Reading a nanobody interface on a CoA-binding protein, one change at a time

The target is a CoA-binding protein from the bacterial phylum Lentisphaerota, and the sequence used may be only one domain of it. The binder is a nanobody, and both chains are numbered sequentially from their first residue.

Target sequence: MNAGKNSNIVVLGASNKPEKYSYMAVDMLKSHGFNVIPVHPSGISVCNLDTKRSLLEINASIDTLSIYVNSSLSSRESEAILKLNPRRIIFNPGTENPSLENICSQKGIEVIHACTLVLLRTSSF

Starting nanobody: QVQLQQSGGGLVQAGGSLRLSCAASGRTSSIVYTGWFRQAPGKEREFVGGIRGGSGSTTYADSVRGRFTISRDDAKATVYLQMNSLKPEDTAVYYCATLLLVRDGDYIDYPEIWGQGTQVTVSS

Predicted structure:
């Protein structure tokens, strides 16, 4: 199910470098009117948004978590991801994590294998 | 490290068909997504469709859904765009592009490699 306007969207592994895909995802989500929360341990601002250093700093109800980190990192974050309890989680190409995906599905989180930018470009986000 | 060679364009009558090819060479195992784009004169480049490297799942723009089909031949590292029921408004330069998986520690990025483009012209 697509995200509604003004939904809270978390980007895990958001880069502050404009040439990186995770930066472009934050930028495009912001331009589409979503409330974007970039997450990176550096804490460096992305697209003039405050960046959270960890998922545990987030106190909002989250519609979508978009993953730009490898399975090793997302496994280490699995408890935080489950506590975040997003409505859905998007595993961008190369970020697949079958164990985490299974746990998320069992908890009623919608698991999506997609490219976030393609979903935005096709109005399917 | 990855190069893309496109082929298969040309001139075709409305209602006709063409198949475009996007052949990858080099470190093709790093390719996680291949997309097709097109650009008509005076217009911005638009997404046509794409195929995910692992699962092979496909996505299409509304303007081509039902008429265009993307497939791949893993042995040849080649992605195809089968274009049927062509219309004059499909006239454009068509580009394939790949997302290469790159890791920087635990973080993921997708540098893009673009093919050279091929002209498709659909006449009345």

The structures and binding effects described here were all computed, not measured, and would need experiments to confirm them.

The first variant paired L99I with G105P, both in CDR3, the longest of the nanobody's three binding loops. In the starting design, which served as the first baseline, L99 packed against the target's Y21, while G105 only grazed the target's N70. The predicted binding call for L99I+G105P against the target was a loss, and a large one, so the baseline stood. The model did not settle on a placement for this variant, so no new contacts can be read from it. Proline is rigid where glycine is flexible, which may have disturbed the loop, but the pair does not show which change did the harm.

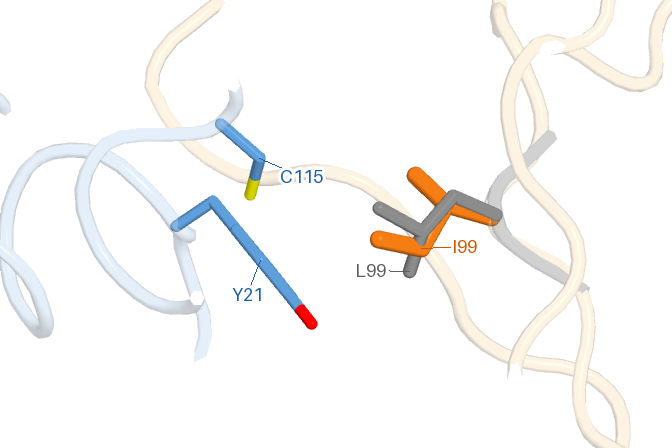
Close-up of L99I, with the old side chain in gray, the new one in orange, and the target's Y21 and C115 in blue, the variant being laid onto the earlier design's pose. The close-ups each come from a single predicted structure, whose polar contacts are dashed; the description keeps to bonds found in a majority of the models.

Y107W+E112N also fell in CDR3. The baseline's Y107 nestled among the target's G13, H40, V69 and L73, and E112 both hydrogen-bonded and packed against the target's Y21. What Y107W+E112N was predicted to produce, where the target is concerned, was much weaker binding, and the baseline did not move. The modelled placement was again too uncertain to give contacts. Tryptophan is bulkier than tyrosine and may not have fitted among those four residues, though E112N could equally have contributed.

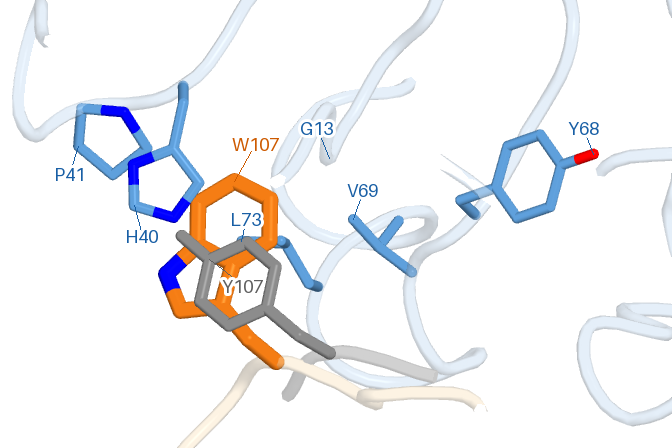
Close-up of Y107W with the target's G13, H40, P41, Y68, V69 and L73.

G53W+R103E joined a CDR2 change to a CDR3 one. G53 made no lasting contact with the target, and R103 only brushed the target's G94. For binding to the target, G53W+R103E was predicted to be beneficial, and this variant became the new baseline. W53 still had no steady contact, whereas E103 formed a hydrogen bond to the target's N70, and the binder's Y33 now packed on P93. The shorter, negatively charged glutamate may simply have suited the polar N70 better than arginine did, but the gain belongs to the pair.

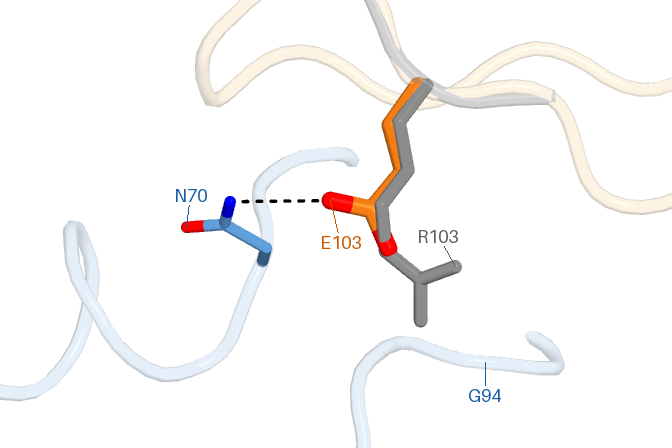
Close-up of R103E with the target's N70 and G94.

R52W+L101M was built on that baseline. R52, in CDR2, was busy: its side chain hydrogen-bonded to the backbone of the target's F91 and N92, packed on P93 and H113, and formed a salt bridge with E96. L101, in CDR3, packed on G94. The predicted binding call for R52W+L101M against the target was a loss, again a large one, and the baseline was kept. W52 packed on P93, C115 and V118 instead, and M101 stayed on G94. Nearby, Y33 lost its packing on P93, F47 its packing on V118, and E103 its hydrogen bond to N70. Tryptophan's size may have pushed these neighbors aside.

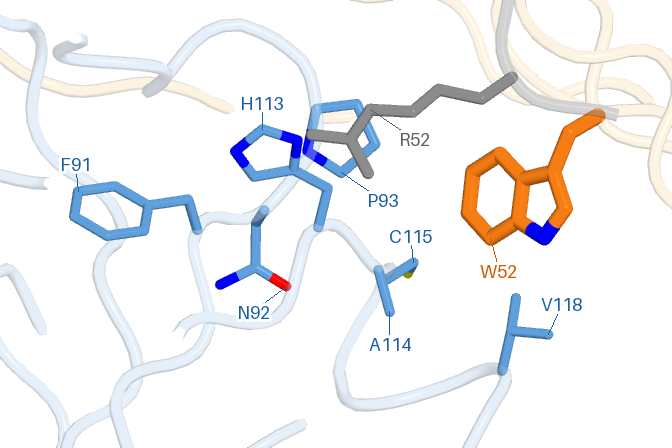
Close-up of R52W with the target's F91, N92, P93, H113, A114, C115 and V118.

D106G+Y110F changed two CDR3 residues. D106 paired backbone to backbone with the target's N70, made a further hydrogen bond to it, packed on N70 and L73, and formed a salt bridge with R76. Y110 packed on Y21, Y68 and P93, and its side chain hydrogen-bonded to the backbone of P93. What D106G+Y110F was predicted to produce, where the target is concerned, was much weaker binding, so the baseline held. G106 kept only the backbone pairing. F110 kept its packing and added N92, but without a hydroxyl it could not make the bond to P93, which may have been costly.

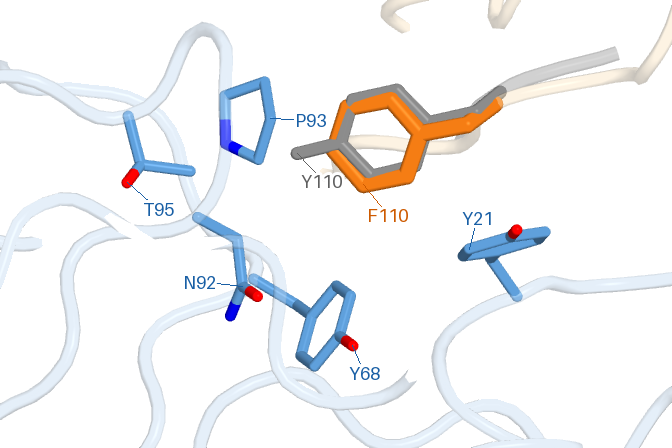
Close-up of Y110F with the target's Y21, Y68, N92, P93 and T95.

L99S+D106W replaced the leucine that packed on the target's Y21 and the aspartate that held N70, L73 and R76. For binding to the target, L99S+D106W was predicted to be harmful, by a wide margin, and the baseline was unchanged. No dependable placement emerged, so the new contacts are unknown. Tryptophan is far larger than aspartate and may have had no room at 106. Serine, small and polar, is also a poor stand-in for a greasy leucine, and the two effects cannot be separated.

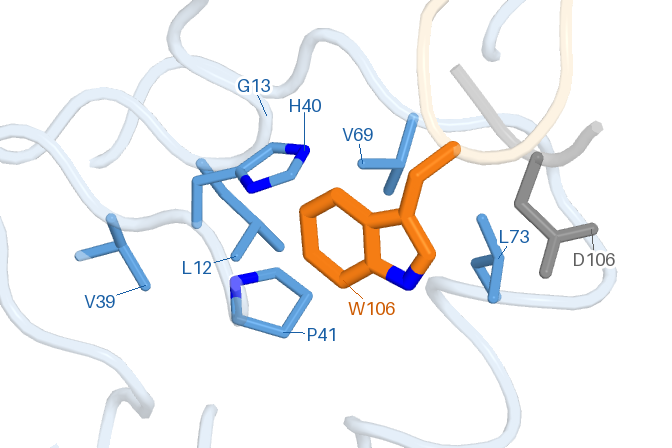
Close-up of D106W with the target's L12, G13, V39, H40, P41, V69 and L73.

Y33E+E112G reached from CDR1 to CDR3. Y33 packed on the target's P93 and V118, and E112 hydrogen-bonded to and packed on Y21. The predicted binding call for Y33E+E112G against the target was a heavy loss, and the baseline remained. E33 made only passing contact with P93, C115 and V118, and G112 had no steady contact at all. The side chain of R52 also lost its hydrogen bonds to the backbone of F91 and N92, and Y107 its packing on L73. A charged glutamate is likely to be a poor match for the nonpolar P93 and V118, though E112G may have added to the damage.

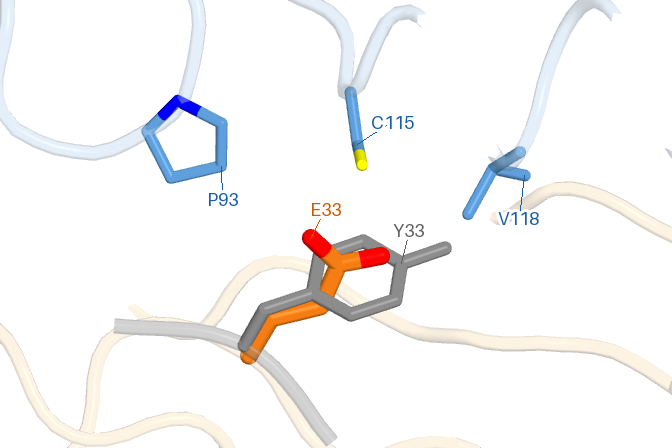
Close-up of Y33E with the target's P93, C115 and V118.

L99K+D106R put positive charges at two CDR3 positions, replacing the leucine on the target's Y21 and the aspartate that paired with R76 and N70. What L99K+D106R was predicted to produce, where the target is concerned, was much weaker binding, and the baseline carried on. The model gave no trustworthy placement to examine. Arginine at 106 would bring a positive charge toward the target's own positive R76, and repulsion there is a plausible cause, though L99K was never tested apart from it.

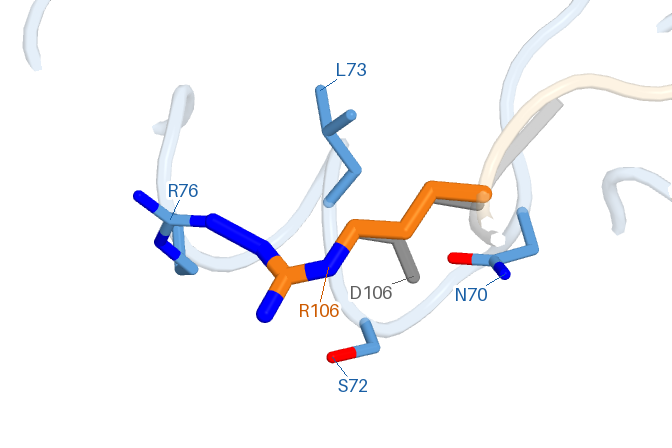
Close-up of D106R with the target's N70, S72, L73 and R76.

D106L+Y110Q again took away the aspartate's contacts with the target's N70, L73 and R76, along with the tyrosine's packing on Y21, Y68 and P93 and its hydrogen bond to the backbone of P93. For binding to the target, D106L+Y110Q was predicted to be strongly harmful, and the baseline stayed in place. With no settled placement, there were no contacts to compare. Glutamine lacks the aromatic ring that tyrosine laid against Y21, Y68 and P93, which may account for part of the loss.

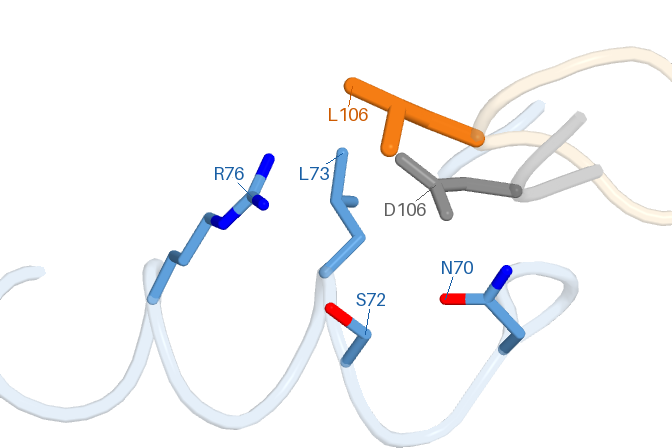
Close-up of D106L with the target's N70, S72, L73 and R76.

R52D+Y110F removed the arginine that bridged to the target's E96 and the tyrosine hydroxyl that reached the backbone of P93. The predicted binding call for R52D+Y110F against the target was a loss, and a large one, leaving the baseline as it was. D52 barely met P93, and F110 kept its packing on Y21, Y68 and P93 while adding N92. A few contacts appeared elsewhere, including a hydrogen bond from the backbone of G105 to N70, but Y33 came off P93. An aspartate near the target's negative E96 would be expected to be repelled, although Y110F was a possible culprit too.

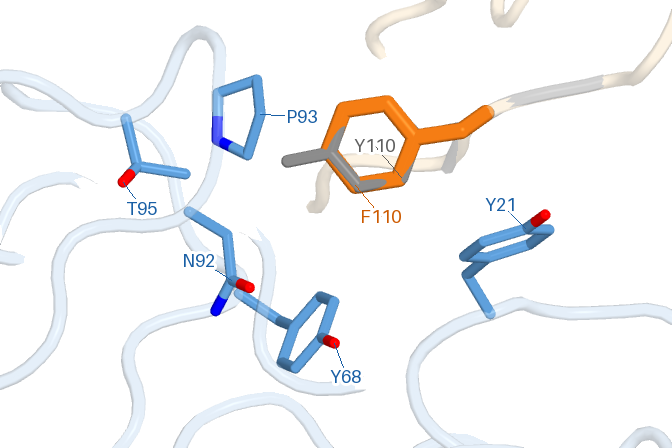
Close-up of Y110F, from the variant that also carried R52D, with the target's Y21, Y68, N92, P93 and T95.

D106G was then made alone, giving up the aspartate's salt bridge with the target's R76 and its side chain's contacts with N70 and L73. What D106G was predicted to produce, where the target is concerned, was essentially unaltered binding, and the baseline was retained. G106 kept its backbone pairing with N70, and F47, in the framework, gained packing on R121. The backbone pairing may matter more here than the side chain. This also suggests that the earlier loss of D106G+Y110F came from Y110F, or from the two acting together.

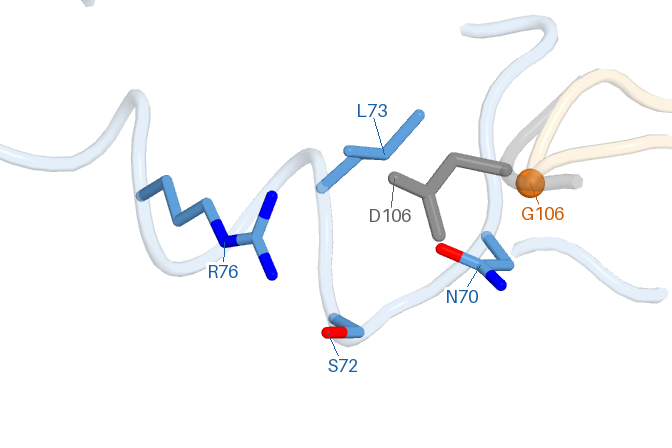
Close-up of D106G with the target's N70, S72, L73 and R76.

L99F+Y110W enlarged two CDR3 side chains, the leucine on the target's Y21 and the tyrosine set against Y21, Y68 and P93. For binding to the target, L99F+Y110W was predicted to be very harmful, and the baseline was not replaced. The placement was too unsure to describe. Both new side chains are bulkier than the old, so crowding is a reasonable guess, with no way to divide the blame.

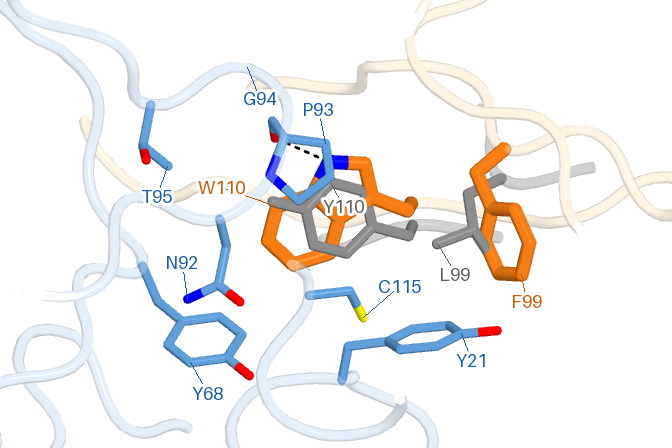
Close-up of Y110W and L99F with the target's Y21, Y68, N92, P93, G94, T95 and C115.

P111K+E112P sat at the end of CDR3. P111 had no steady contact with the target, while E112 hydrogen-bonded to and packed on Y21. The predicted binding call for P111K+E112P against the target was a gain, and this variant became the baseline. The contacts do not explain it: K111 still touched nothing steadily, P112 only skimmed Y21, and E103 lost its hydrogen bond to N70. The hydrogen bond from E112 was evidently not essential to the prediction.

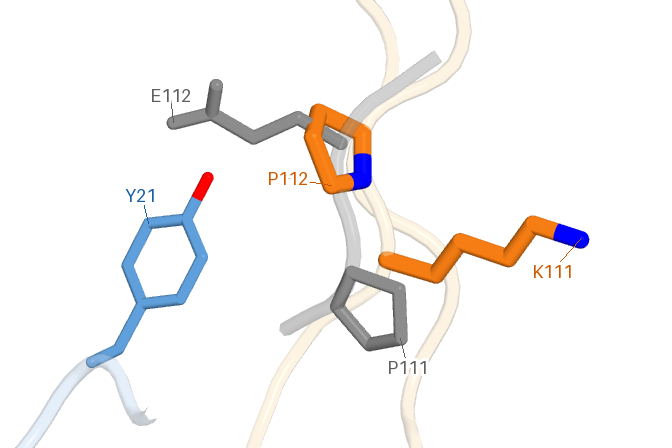
Close-up of E112P and P111K with the target's Y21.

R52V was tested alone on the new baseline. There the side chain of R52 hydrogen-bonded to the backbone of the target's F91, N92 and A114, packed on P93 and H113, and bridged to E96. What R52V was predicted to produce, where the target is concerned, was tighter binding, and it became the baseline. V52 packed on P93 and A114. Around it, V32 gained packing on G94, Y33 on C115 and S55 on H113. A small, nonpolar side chain probably suits P93 and A114, and may let its neighbors sit closer.

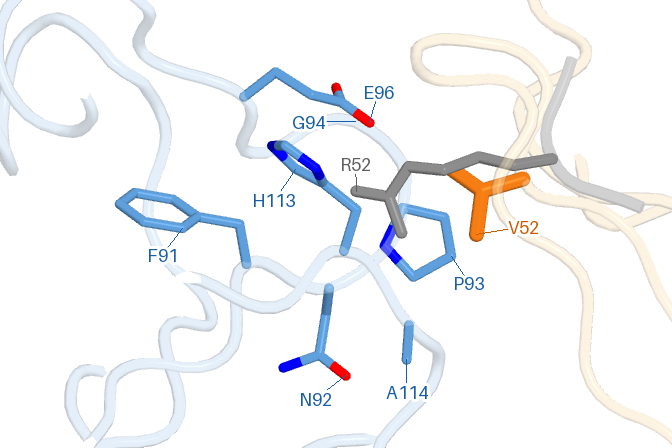
Close-up of R52V with the target's F91, N92, P93, G94, E96, H113 and A114.

G105A added a single methyl group in CDR3, where the glycine only grazed the target's N70. For binding to the target, G105A was predicted to be inconsequential, and the baseline was kept. A105 grazed N70 in the same way, so the small addition seems to have been neither a help nor a hindrance.

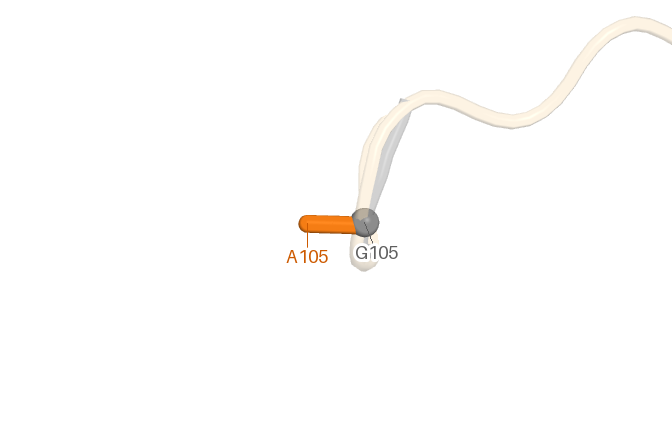
Close-up of G105A, where no target residue is close enough to be drawn.

Y33L+D109Y changed the CDR1 tyrosine, which packed on the target's P93, C115 and V118, and a CDR3 aspartate that packed on K20, formed a salt bridge with it, and hydrogen-bonded through its side chain to the backbone of Y21. The predicted binding call for Y33L+D109Y against the target was a loss, a clear one, and the baseline stood. L33 packed only on P93, and Y109 only on K20. The missing negative charge opposite K20 is one likely reason, and the smaller, non-aromatic L33 is another.

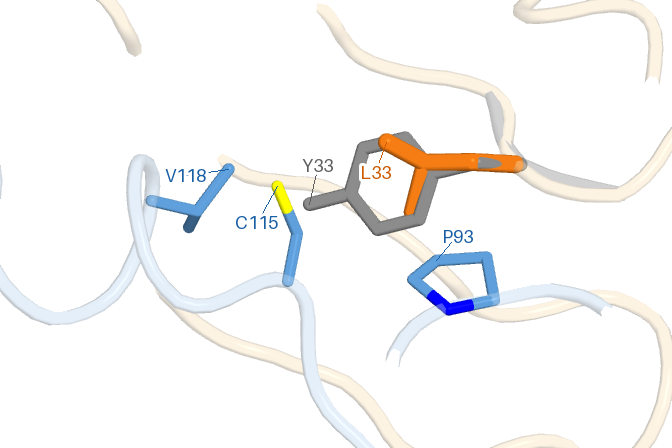
Close-up of Y33L with the target's P93, C115 and V118.

Y33F+Y107F removed two hydroxyls, one from the CDR1 tyrosine on the target's P93, C115 and V118, the other from the CDR3 tyrosine among G13, H40, P41, V69 and L73. What Y33F+Y107F was predicted to produce, where the target is concerned, was practically unaltered binding, so the baseline remained. F33 kept P93 and V118 but not C115, and F107 kept every contact. The aromatic rings probably do most of the work, unless two opposite effects canceled out.

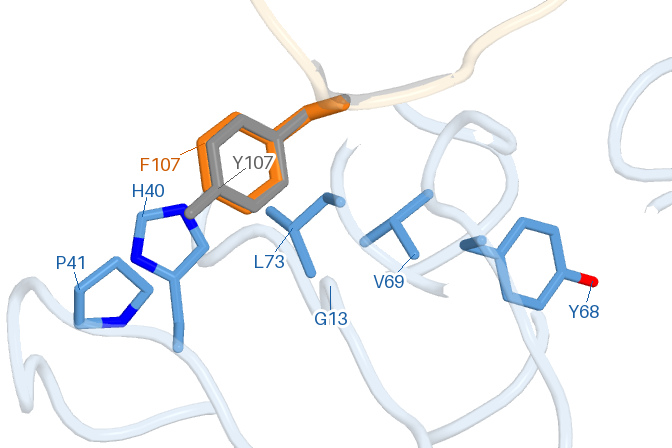
Close-up of Y107F with the target's G13, H40, P41, Y68, V69 and L73.

L101S+I108V trimmed two greasy CDR3 residues. L101 made only light contact with the target's P93 and G94, while I108 paired backbone to backbone with Y68 and packed on Y68, V69, N70 and T95. For binding to the target, L101S+I108V was predicted to be inconsequential, and the baseline was left alone. S101 had no steady contact, but V108 kept everything I108 had. Valine is nearly as large and just as nonpolar, which may be why the swap passed unnoticed.

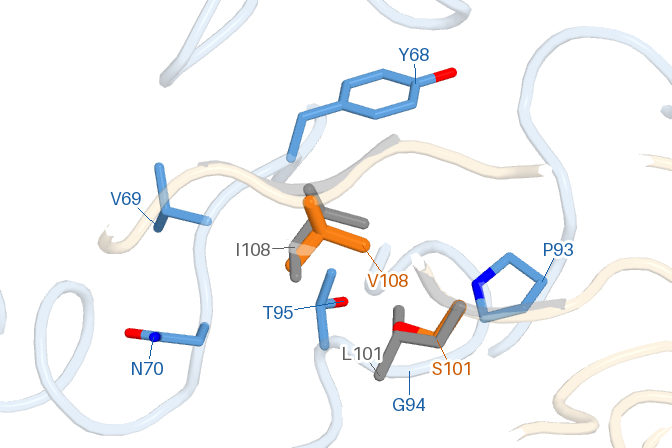
Close-up of I108V and L101S with the target's Y68, V69, N70, P93, G94 and T95.

The best design overall was therefore the baseline set by R52V, which also carried G53W, R103E, P111K and E112P. It was predicted to bind far better than the starting nanobody, with a confidently modelled interface.

Final nanobody: QVQLQQSGGGLVQAGGSLRLSCAASGRTSSIVYTGWFRQAPGKEREFVGGIVWGSGSTTYADSVRGRFTISRDDAKATVYLQMNSLKPEDTAVYYCATLLLVEDGDYIDYKPIWGQGTQVTVSS

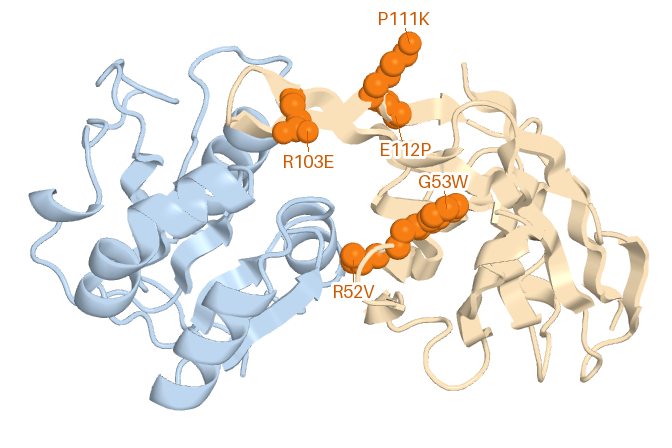
The whole final complex, with the target in pale blue, the binder in pale orange, and the side chains that differ from the start as orange spheres.

What does this target want from a binder? The predictions favor a mostly nonpolar, aromatic surface with a few well-placed polar contacts. Around the target's P93, A114 and V118, they favor a small nonpolar residue at 52 and an aromatic one at 33. Tryptophan and aspartate at 52, and glutamate and leucine at 33, appeared only in losing pairs.

In CDR3, position 110 looks the most demanding. Tyrosine offers both a ring for Y21, Y68 and P93 and a hydroxyl for the backbone of P93, and every pair that replaced it lost heavily, even when phenylalanine kept the ring. Position 107 wants an aromatic ring, with phenylalanine apparently as good as tyrosine and tryptophan doubtful. Position 108 accepts isoleucine or valine, provided it keeps its backbone pairing with Y68. At 106, aspartate and glycine were predicted to do equally well, while larger or positively charged residues came only in failing pairs.

Some lessons are less certain. Leucine at 99 is the safe choice against Y21, since every substitute sat in a losing pair, but none was tested alone. Aspartate at 109 suits the positive K20, though its one replacement was paired with Y33L. Glutamate at 103 and proline at 112 came with gains whose credit is shared. Positions 101 and 105 look forgiving of small changes, but proline at 105 is a risk.

Above all, the predictions advise against adding bulk where CDR3 is already closely packed, placing charge against the nonpolar patch around P93 and V118, or bringing like charges together near E96 and R76. They also caution against judging a residue by its number of contacts: R52 had many, and a plain valine was predicted to do better.